The target was MarR from Faecalicoccus, the transcriptional repressor of the multiple antibiotic resistance operon, or possibly one domain of it. The site lay on its helices and combined a largely hydrophobic surface with a few charged side chains.

Target sequence: MENRNAKILIGLSRNVHALHRQTAQLLLKHHITLSQFGVLEVLYSKGDLRIGEVQDKILSSTGTMPTILKNLERRQYIQKMVDPQDKRATKLHLLDKGKDLVEKVLPENLKQIEQYCSHLSEDEKEELIHLLKKLGGK

The binder was a nanobody, numbered here sequentially along its chain, and it began as: QVQLQESGGGLVQPGGSLRLSCAASGSINRLALVGWYRQAPGKQREPVAISKPGDSTDYAEPVKGRFTISRDNAQNKVYLQMNSLKPEDTAVYYCWLLRYFQIEESWGQGTQVTVSS

Predicted structure:
Amino acid sequence: MENRNAKILIGLSRNVHALHRQTAQLLLKHHITLSQFGVLEVLYSKGDLRIGEVQDKILSSTGTMPTILKNLERRQYIQKMVDPQDKRATKLHLLDKGKDLVEKVLPENLKQIEQYCSHLSEDEKEELIHLLKKLGGK
Amino acid sequence: QVQLQESGGGLVQPGGSLRLSCAASGSINRLALVGWYRQAPGKQREPVAISKPGDSTDYAEPVKGRFTISRDNAQNKVYLQMNSLKPEDTAVYYCWLLRYFQIEESWGQGTQVTVSS
Repeated sequence: MENRNAKILIGLSRNVHALHRQTAQLLLKHHITLSQFGVLEVLYSKGDLRIGEVQDKILSSTGTMPTILKNLERRQYIQKMVDPQDKRATKLHLLDKGKDLVEKVLPENLKQIEQYCSHLSEDEKEELIHLLKKLGGK
Repeated sequence: QVQLQESGGGLVQPGGSLRLSCAASGSINRLALVGWYRQAPGKQREPVAISKPGDSTDYAEPVKGRFTISRDNAQNKVYLQMNSLKPEDTAVYYCWLLRYFQIEESWGQGTQVTVSS
């Protein structure tokens, strides 16, 4: 019985790592990291945001955000702007180059996820989703 | 944080039609998964119609050919056209949005659809 708890952890970890590797491989074709793409996607989905708001919505350390943003700005994926509602704050804006990249990549990534899950029947997907929610206390 | 508000529910006779509308408080772009779920009394909430990136849609088997999902990304709205309604379609209908990359899922408050003579 206790061996099943460790097997659950291993199973979750293996699948998350496999999905992230798949996404990173897709992004490599565009010379962009998973963290950099995360910034672009959150701006695409939510519009202009302050730097702290972007940081809170993606998986990155505080120590890497300035480097990520400098890279994206240099490559003209984003630009920094003064927040019109708080001139001490910086907002990030997704430029057309960044929008085009997200719109090209994300549908391909969703197809990869659909293929990854294709070994499961629709009933098995429903049960897995149910069990994952139960595991997290939802 | 997107807030979703449904409208268009009500009482309708069998064979009738309703159009549900969902207004989002923020951007619904072409890359979000958006759709409709329903929950009949005593049953679990179930997917009805899902609009996916890449112009793909999924419909639950009982509603295929009768229901049509559409979305207006410019106005941040999602629609469900429900034709040939049956008593079995009686449920609370929920608007739903998922941005999987941001681990964000949003639900509306629900709108009642009742199909009864």

All structures and outcomes came from a prediction model, not from measurement, and real binding may differ. Every substitution was made in the nanobody, and each variant was built on and compared with the running best, initially the starting design.

## Variant 1: position 29

When p.Asn29Tyr was introduced, the predicted complex was much weaker. Asn29, in CDR1, had rested against the target's Tyr44 and hydrogen-bonded to its backbone. The variant could not be placed reliably, so I could only infer that a bulky ring fitted this spot poorly.

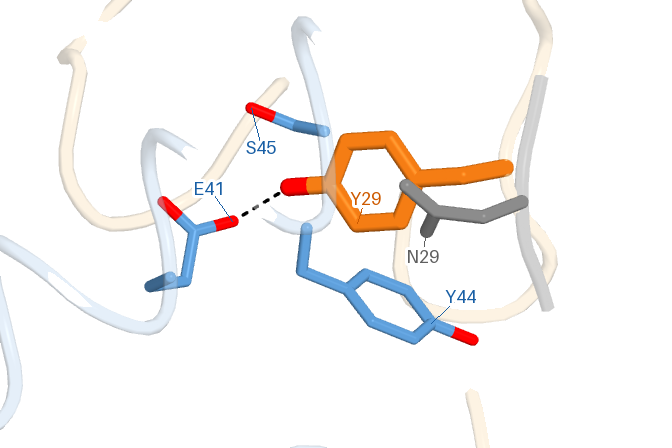
The p.Asn29Tyr substitution beside target Glu41, Tyr44 and Ser45, with the old side chain gray, the new one orange and target residues blue. Dashes in these pictures mark polar contacts in a single prediction; only those that persist from model to model count as bonds in the text.

## Variant 2: position 104

Variant p.Glu104Val showed a large loss in predicted affinity. Glu104, in CDR3, had formed a salt bridge with the target's Lys46, which a neutral valine cannot do. That probably mattered, although the model offered no dependable pose to inspect.

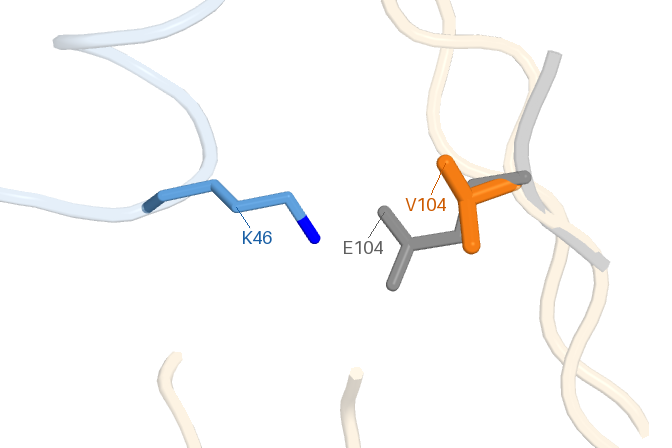
Variant p.Glu104Val laid onto the earlier design's pose, with target Lys46.

## Variant 3: positions 30 and 100

In the model, p.Arg30Lys + p.Tyr100Asn appeared to impair binding severely. Arg30 had only grazed the target's Tyr44 and Glu103, whereas Tyr100 had lain against its Leu106, Leu110 and Ile113 and hydrogen-bonded to its Asn109. Losing the ring seemed the likelier cause, but the changes came together and the pose was uncertain.

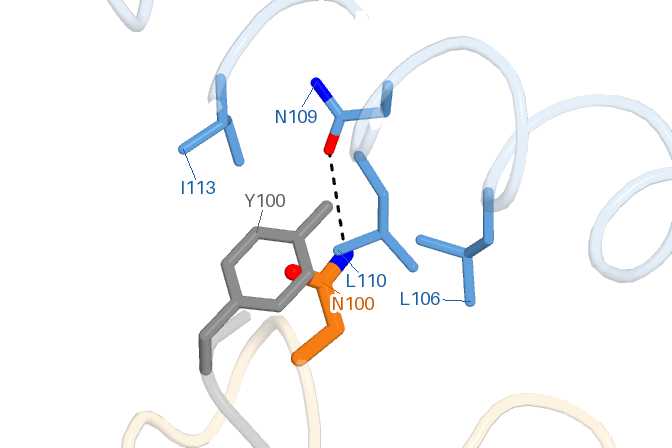
The p.Tyr100Asn substitution with target Leu106, Asn109, Leu110 and Ile113.

## Variant 4: position 104

With p.Glu104Asp, the modelled complex was much weaker. Aspartate keeps the charge that had paired with the target's Lys46 but is one methylene shorter. No trustworthy pose emerged, though the result suggested that the salt bridge needed reach as well as charge.

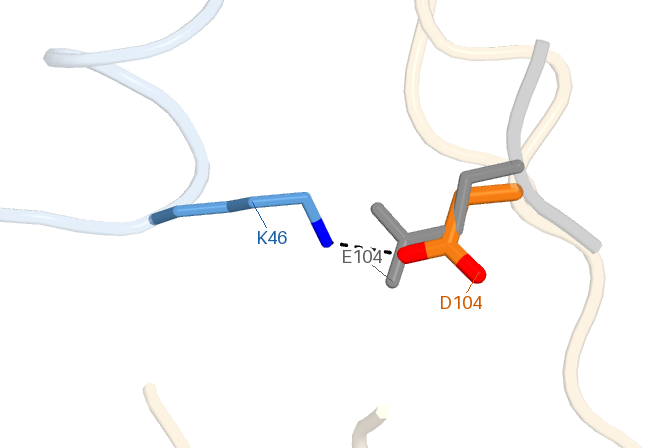
The p.Glu104Asp substitution with target Lys46.

## Variant 5: position 100

For p.Tyr100Ile, computed affinity fell steeply. Isoleucine is hydrophobic, but it has neither tyrosine's broad face to cover the target's Leu106, Leu110 and Ile113 nor a group to hydrogen-bond with its Asn109. The placement was unresolved, but hydrophobicity alone was apparently insufficient.

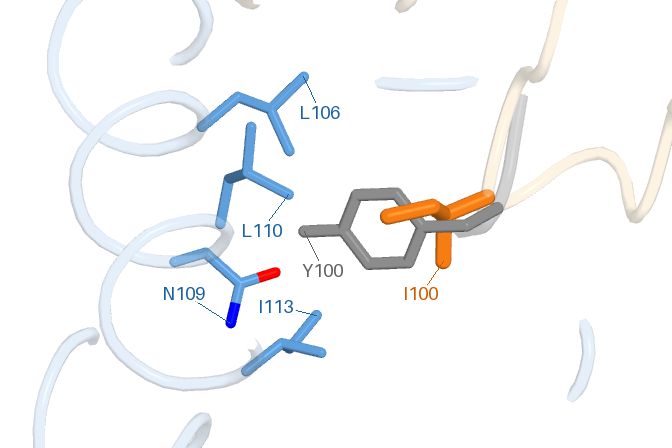
The p.Tyr100Ile substitution among target Leu106, Asn109, Leu110 and Ile113.

## Variant 6: positions 29 and 31

The pair p.Asn29Arg + p.Leu31Phe was predicted to impair binding greatly. Next to Asn29 in CDR1, Leu31 had nestled among the target's Tyr44, Val102, Glu103, Leu106 and Pro107. Both replacements were larger, and either might have disturbed the loop's seating around that tyrosine, but the model settled on no clear arrangement.

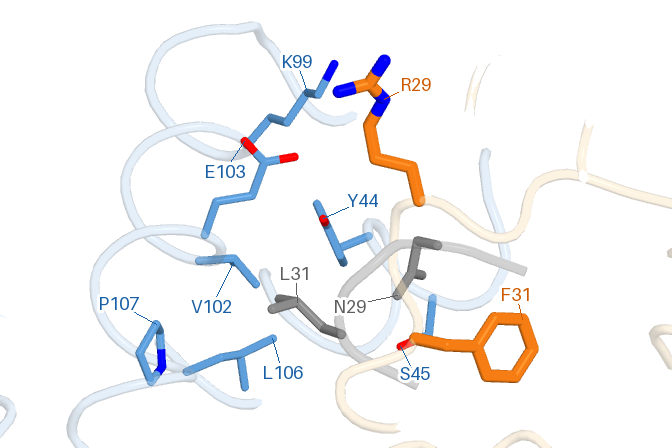
The p.Asn29Arg + p.Leu31Phe substitutions near target Tyr44, Ser45, Glu103, Leu106 and Pro107.

## Variant 7: positions 27 and 101

When p.Ser27Thr + p.Phe101Arg was introduced, the predicted complex was far weaker. Ser27 had merely brushed the target's Ser45, while Phe101, in CDR3, had occupied a pocket lined by its Leu34, Phe37, Gly38, Glu41 and Leu106. Burying a charge in that mostly nonpolar space would plausibly be costly, though the arginine was not tested alone and the pose was unreliable.

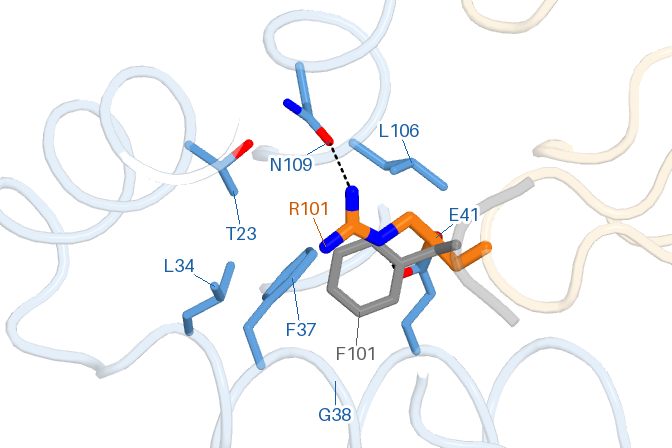
The p.Phe101Arg substitution with target Leu34, Phe37, Gly38, Glu41 and Leu106.

## Variant 8: position 101

Variant p.Phe101Ser gave a large drop in modelled affinity. Serine is too small to reproduce the ring's packing against the target's Leu34, Phe37 and Leu106. It presumably left the pocket unfilled, although the model could not position this variant with any certainty.

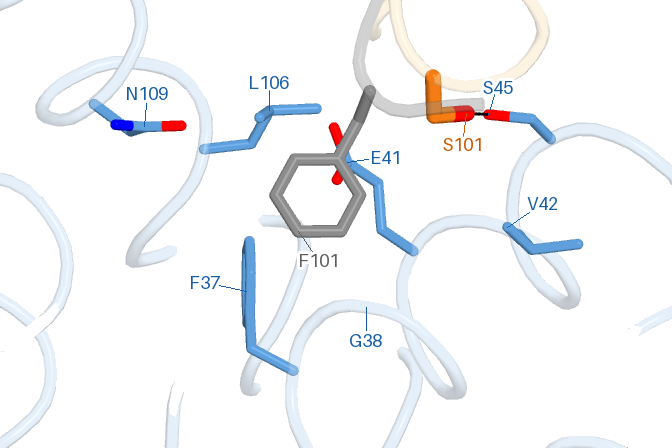
The p.Phe101Ser substitution with target Phe37, Gly38, Glu41 and Leu106.

## Variant 9: position 102

By prediction, p.Gln102Lys impaired binding badly. The nanobody's Gln102 had hydrogen-bonded to the target's Glu41 and leaned on both that residue and Val42. Lysine might have paired with the glutamate, but it also brought positive charge toward the target's Lys46. Without a credible pose, repulsion remained a guess.

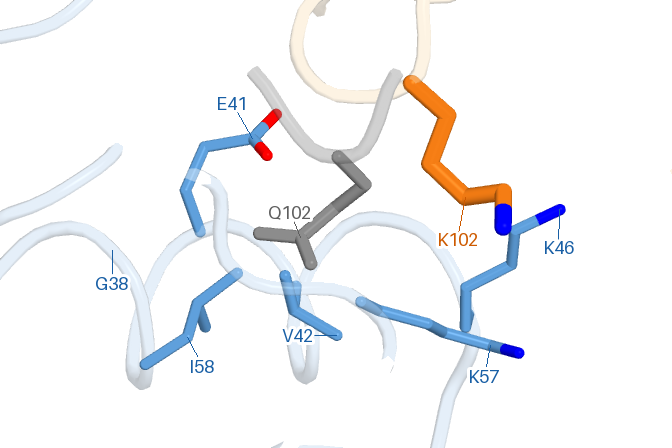
The p.Gln102Lys substitution near target Glu41, Val42, Lys46 and Lys57.

## Variant 10: positions 31 and 104

With p.Leu31Tyr + p.Glu104Tyr, the computed complex was much weaker. One change put a ring where leucine had fitted between the target's Tyr44 and Leu106, and the other removed the charge facing its Lys46. Either could have been responsible, and the binding geometry was left undetermined.

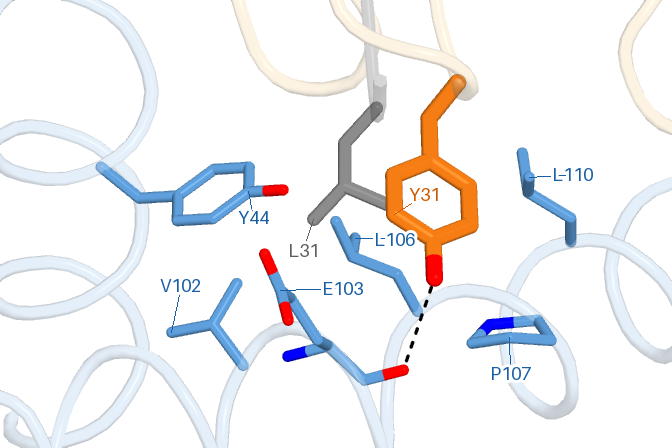
The p.Leu31Tyr substitution among target Tyr44, Val102, Glu103, Leu106 and Pro107.

## Variant 11: position 102

Variant p.Gln102Ser showed a heavy loss in predicted affinity. Serine is polar like glutamine, but probably too short to keep its packing against the target's Glu41 and Val42. Here too, I had no reliable structure to check.

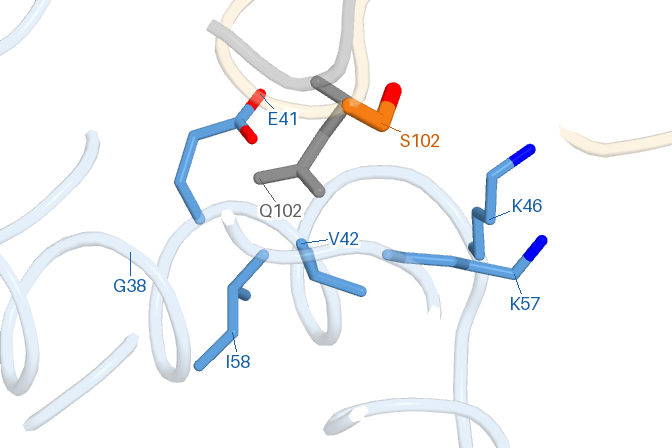
The p.Gln102Ser substitution with target Glu41, Val42 and Lys46.

## Variant 12: position 101

In the model, p.Phe101Tyr appeared to impair binding sharply. It added only a hydroxyl to the ring lying against the target's Leu34, Phe37 and Leu106. The pose was doubtful, but a hydroxyl at the ring's tip may have been buried without a partner.

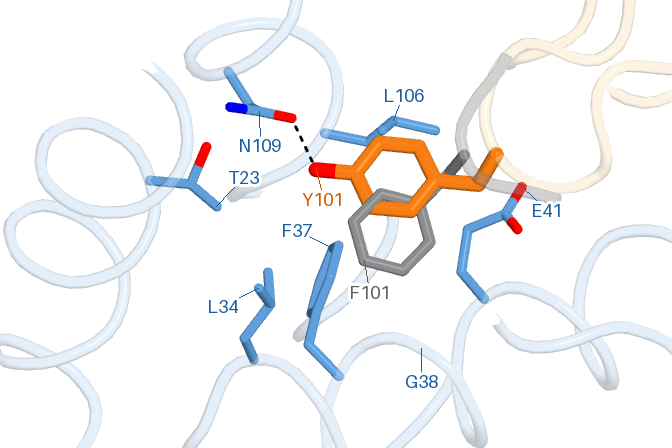
The p.Phe101Tyr substitution with target Thr23, Leu34, Phe37, Leu106 and Asn109.

## Variant 13: position 31

When p.Leu31Met was introduced, the predicted complex was tighter, and this became the running best. Methionine kept leucine's contacts with the target's Tyr44, Glu103, Leu106 and Pro107 and lost the one with its Val102. The contacts alone did not explain the gain; perhaps the flexible, unbranched chain settled in more comfortably.

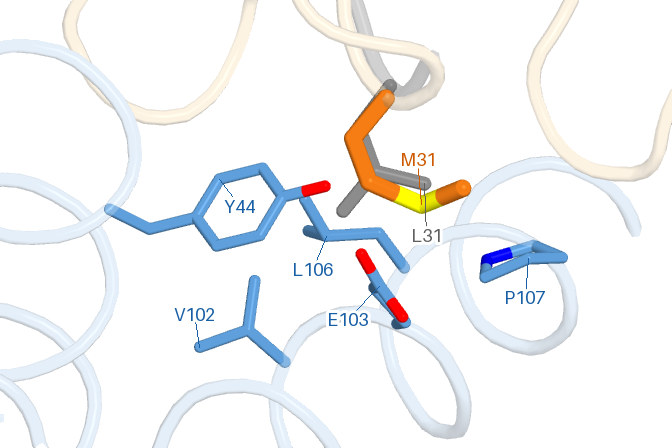
The p.Leu31Met substitution among target Tyr44, Val102, Glu103, Leu106 and Pro107.

## Variant 14: positions 101 and 102

Variant p.Phe101Trp + p.Gln102Leu gained predicted affinity, and both substitutions were carried forward. In the running best, Phe101 had touched the target's Leu34, Phe37 and Glu41. Tryptophan kept these, also reached its Thr23, Gly38 and Leu106, and hydrogen-bonded to its Asn109. Leu102 gave up glutamine's hydrogen bond to the target's Glu41 and lay against its Val42 and Lys46.

Elsewhere, the nanobody's Arg99 gained a hydrogen bond to the backbone of target Ser45, while its Tyr100 lost one to the backbone of target Leu106. A fuller pocket with a satisfied indole NH seemed a reasonable explanation, but neither substitution could be credited separately.

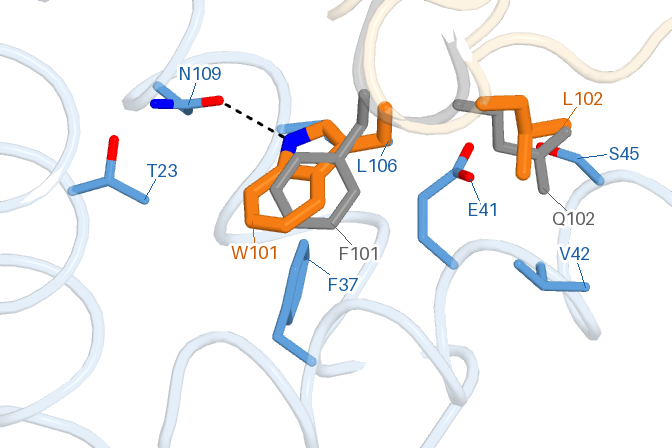
The p.Phe101Trp + p.Gln102Leu substitutions with target Thr23, Phe37, Glu41, Val42, Leu106 and Asn109.

## Variant 15: positions 29 and 53

The pair p.Asn29Leu + p.Pro53Ile was predicted to impair binding severely. Asn29 now simply rested on the target's Tyr44, while Pro53, in CDR2, had sat against its Leu106, Pro107 and Leu110. Replacing proline may have reshaped the loop, but leucine could equally have been at fault, and no convincing pose was found.

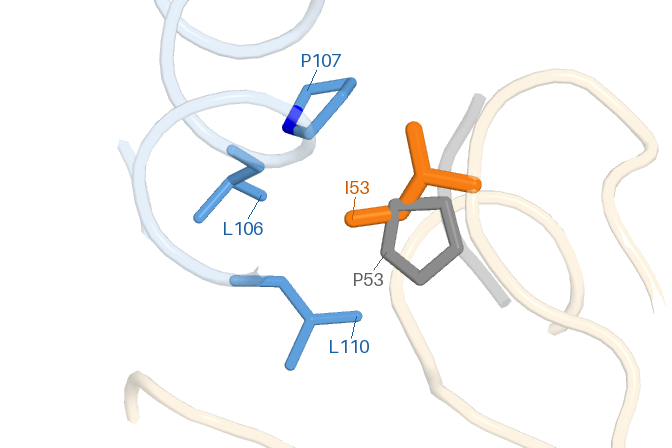
The p.Pro53Ile substitution, with the variant laid onto the earlier design's pose, beside target Leu106, Pro107 and Leu110.

## Variant 16: position 103

With p.Ile103Lys, the modelled complex was tighter, and it became the running best. Ile103, in CDR3, had touched the target's Leu59, whereas lysine made no lasting contact with the target. The contacts did not account for the improvement, though lysine may have suited a partly exposed position.

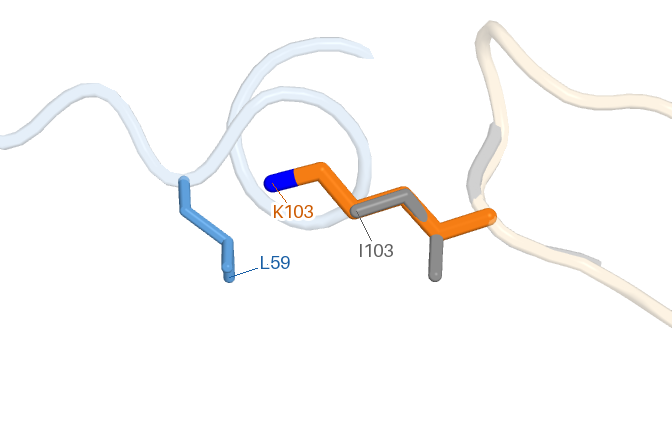
The p.Ile103Lys substitution with target Leu59.

## Variant 17: position 29

Variant p.Asn29Ser showed essentially no change in predicted affinity, so asparagine stayed. Serine rested on the target's Tyr44 as asparagine had, suggesting that a small polar side chain was enough here.

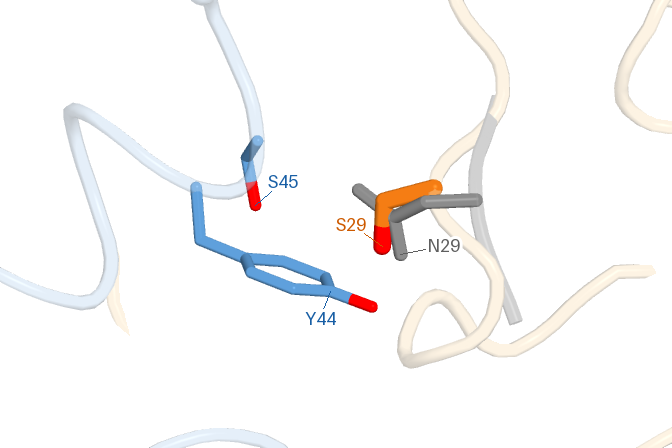
The p.Asn29Ser substitution with target Tyr44 and Ser45.

## Variant 18: position 31

In the model, p.Met31Phe appeared to impair binding greatly, and methionine stayed. Phenylalanine touched the same target residues: Tyr44, Glu103, Leu106 and Pro107. The nanobody's Asn29 gained a hydrogen bond to target Ser45, but its Lys52 and Pro53 lost their packing on target Leu110 and Pro107, respectively, and its Tyr100 lost the hydrogen bond to target Asn109. The rigid ring may have shifted the neighboring loops out of place.

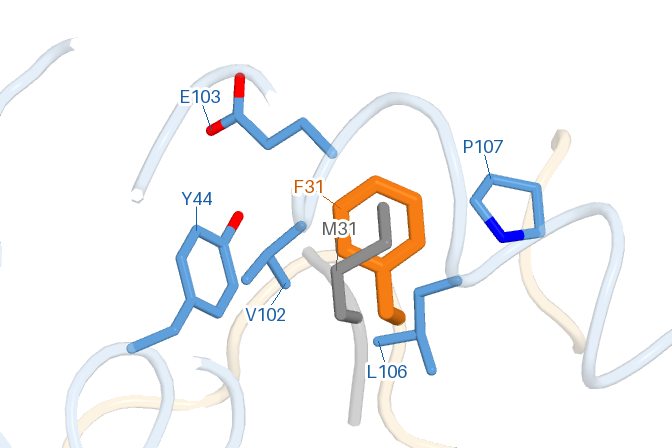
The p.Met31Phe substitution among target Tyr44, Val102, Glu103, Leu106 and Pro107.

## What the target wanted

The best design overall carried p.Leu31Met + p.Phe101Trp + p.Gln102Leu + p.Ile103Lys. It was predicted to bind far better than the start, with a confidently modelled interface.

Final sequence: QVQLQESGGGLVQPGGSLRLSCAASGSINRMALVGWYRQAPGKQREPVAISKPGDSTDYAEPVKGRFTISRDNAQNKVYLQMNSLKPEDTAVYYCWLLRYWLKEESWGQGTQVTVSS

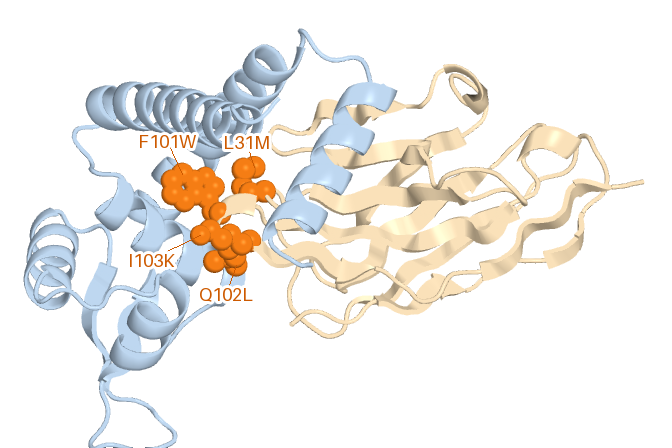
The whole final complex, with the target pale blue, the nanobody pale orange and side chains that differ from the start as orange spheres.

The predictions favored an aromatic core in CDR3: tyrosine at 100 against the target's Asn109 and Ile113, and tryptophan at 101 in the pocket by its Phe37, accompanied by leucine at 102 over its Val42. They preferred flexible methionine at 31, between the target's Tyr44 and Leu106, a small polar residue at 29, and lysine over isoleucine at 103.

Around this core, the nanobody's Leu33 and Pro53 covered target Leu110, and its Arg30, Lys52 and Glu104 formed salt bridges with target Glu103, Glu114 and Lys46, respectively. Of those bridges, only the last was probed alone, and the model favored glutamate's full length and charge. The predictions argued against bulky rings at 29 or 31, isoleucine at 100, serine or tyrosine at 101, and serine or lysine at 102.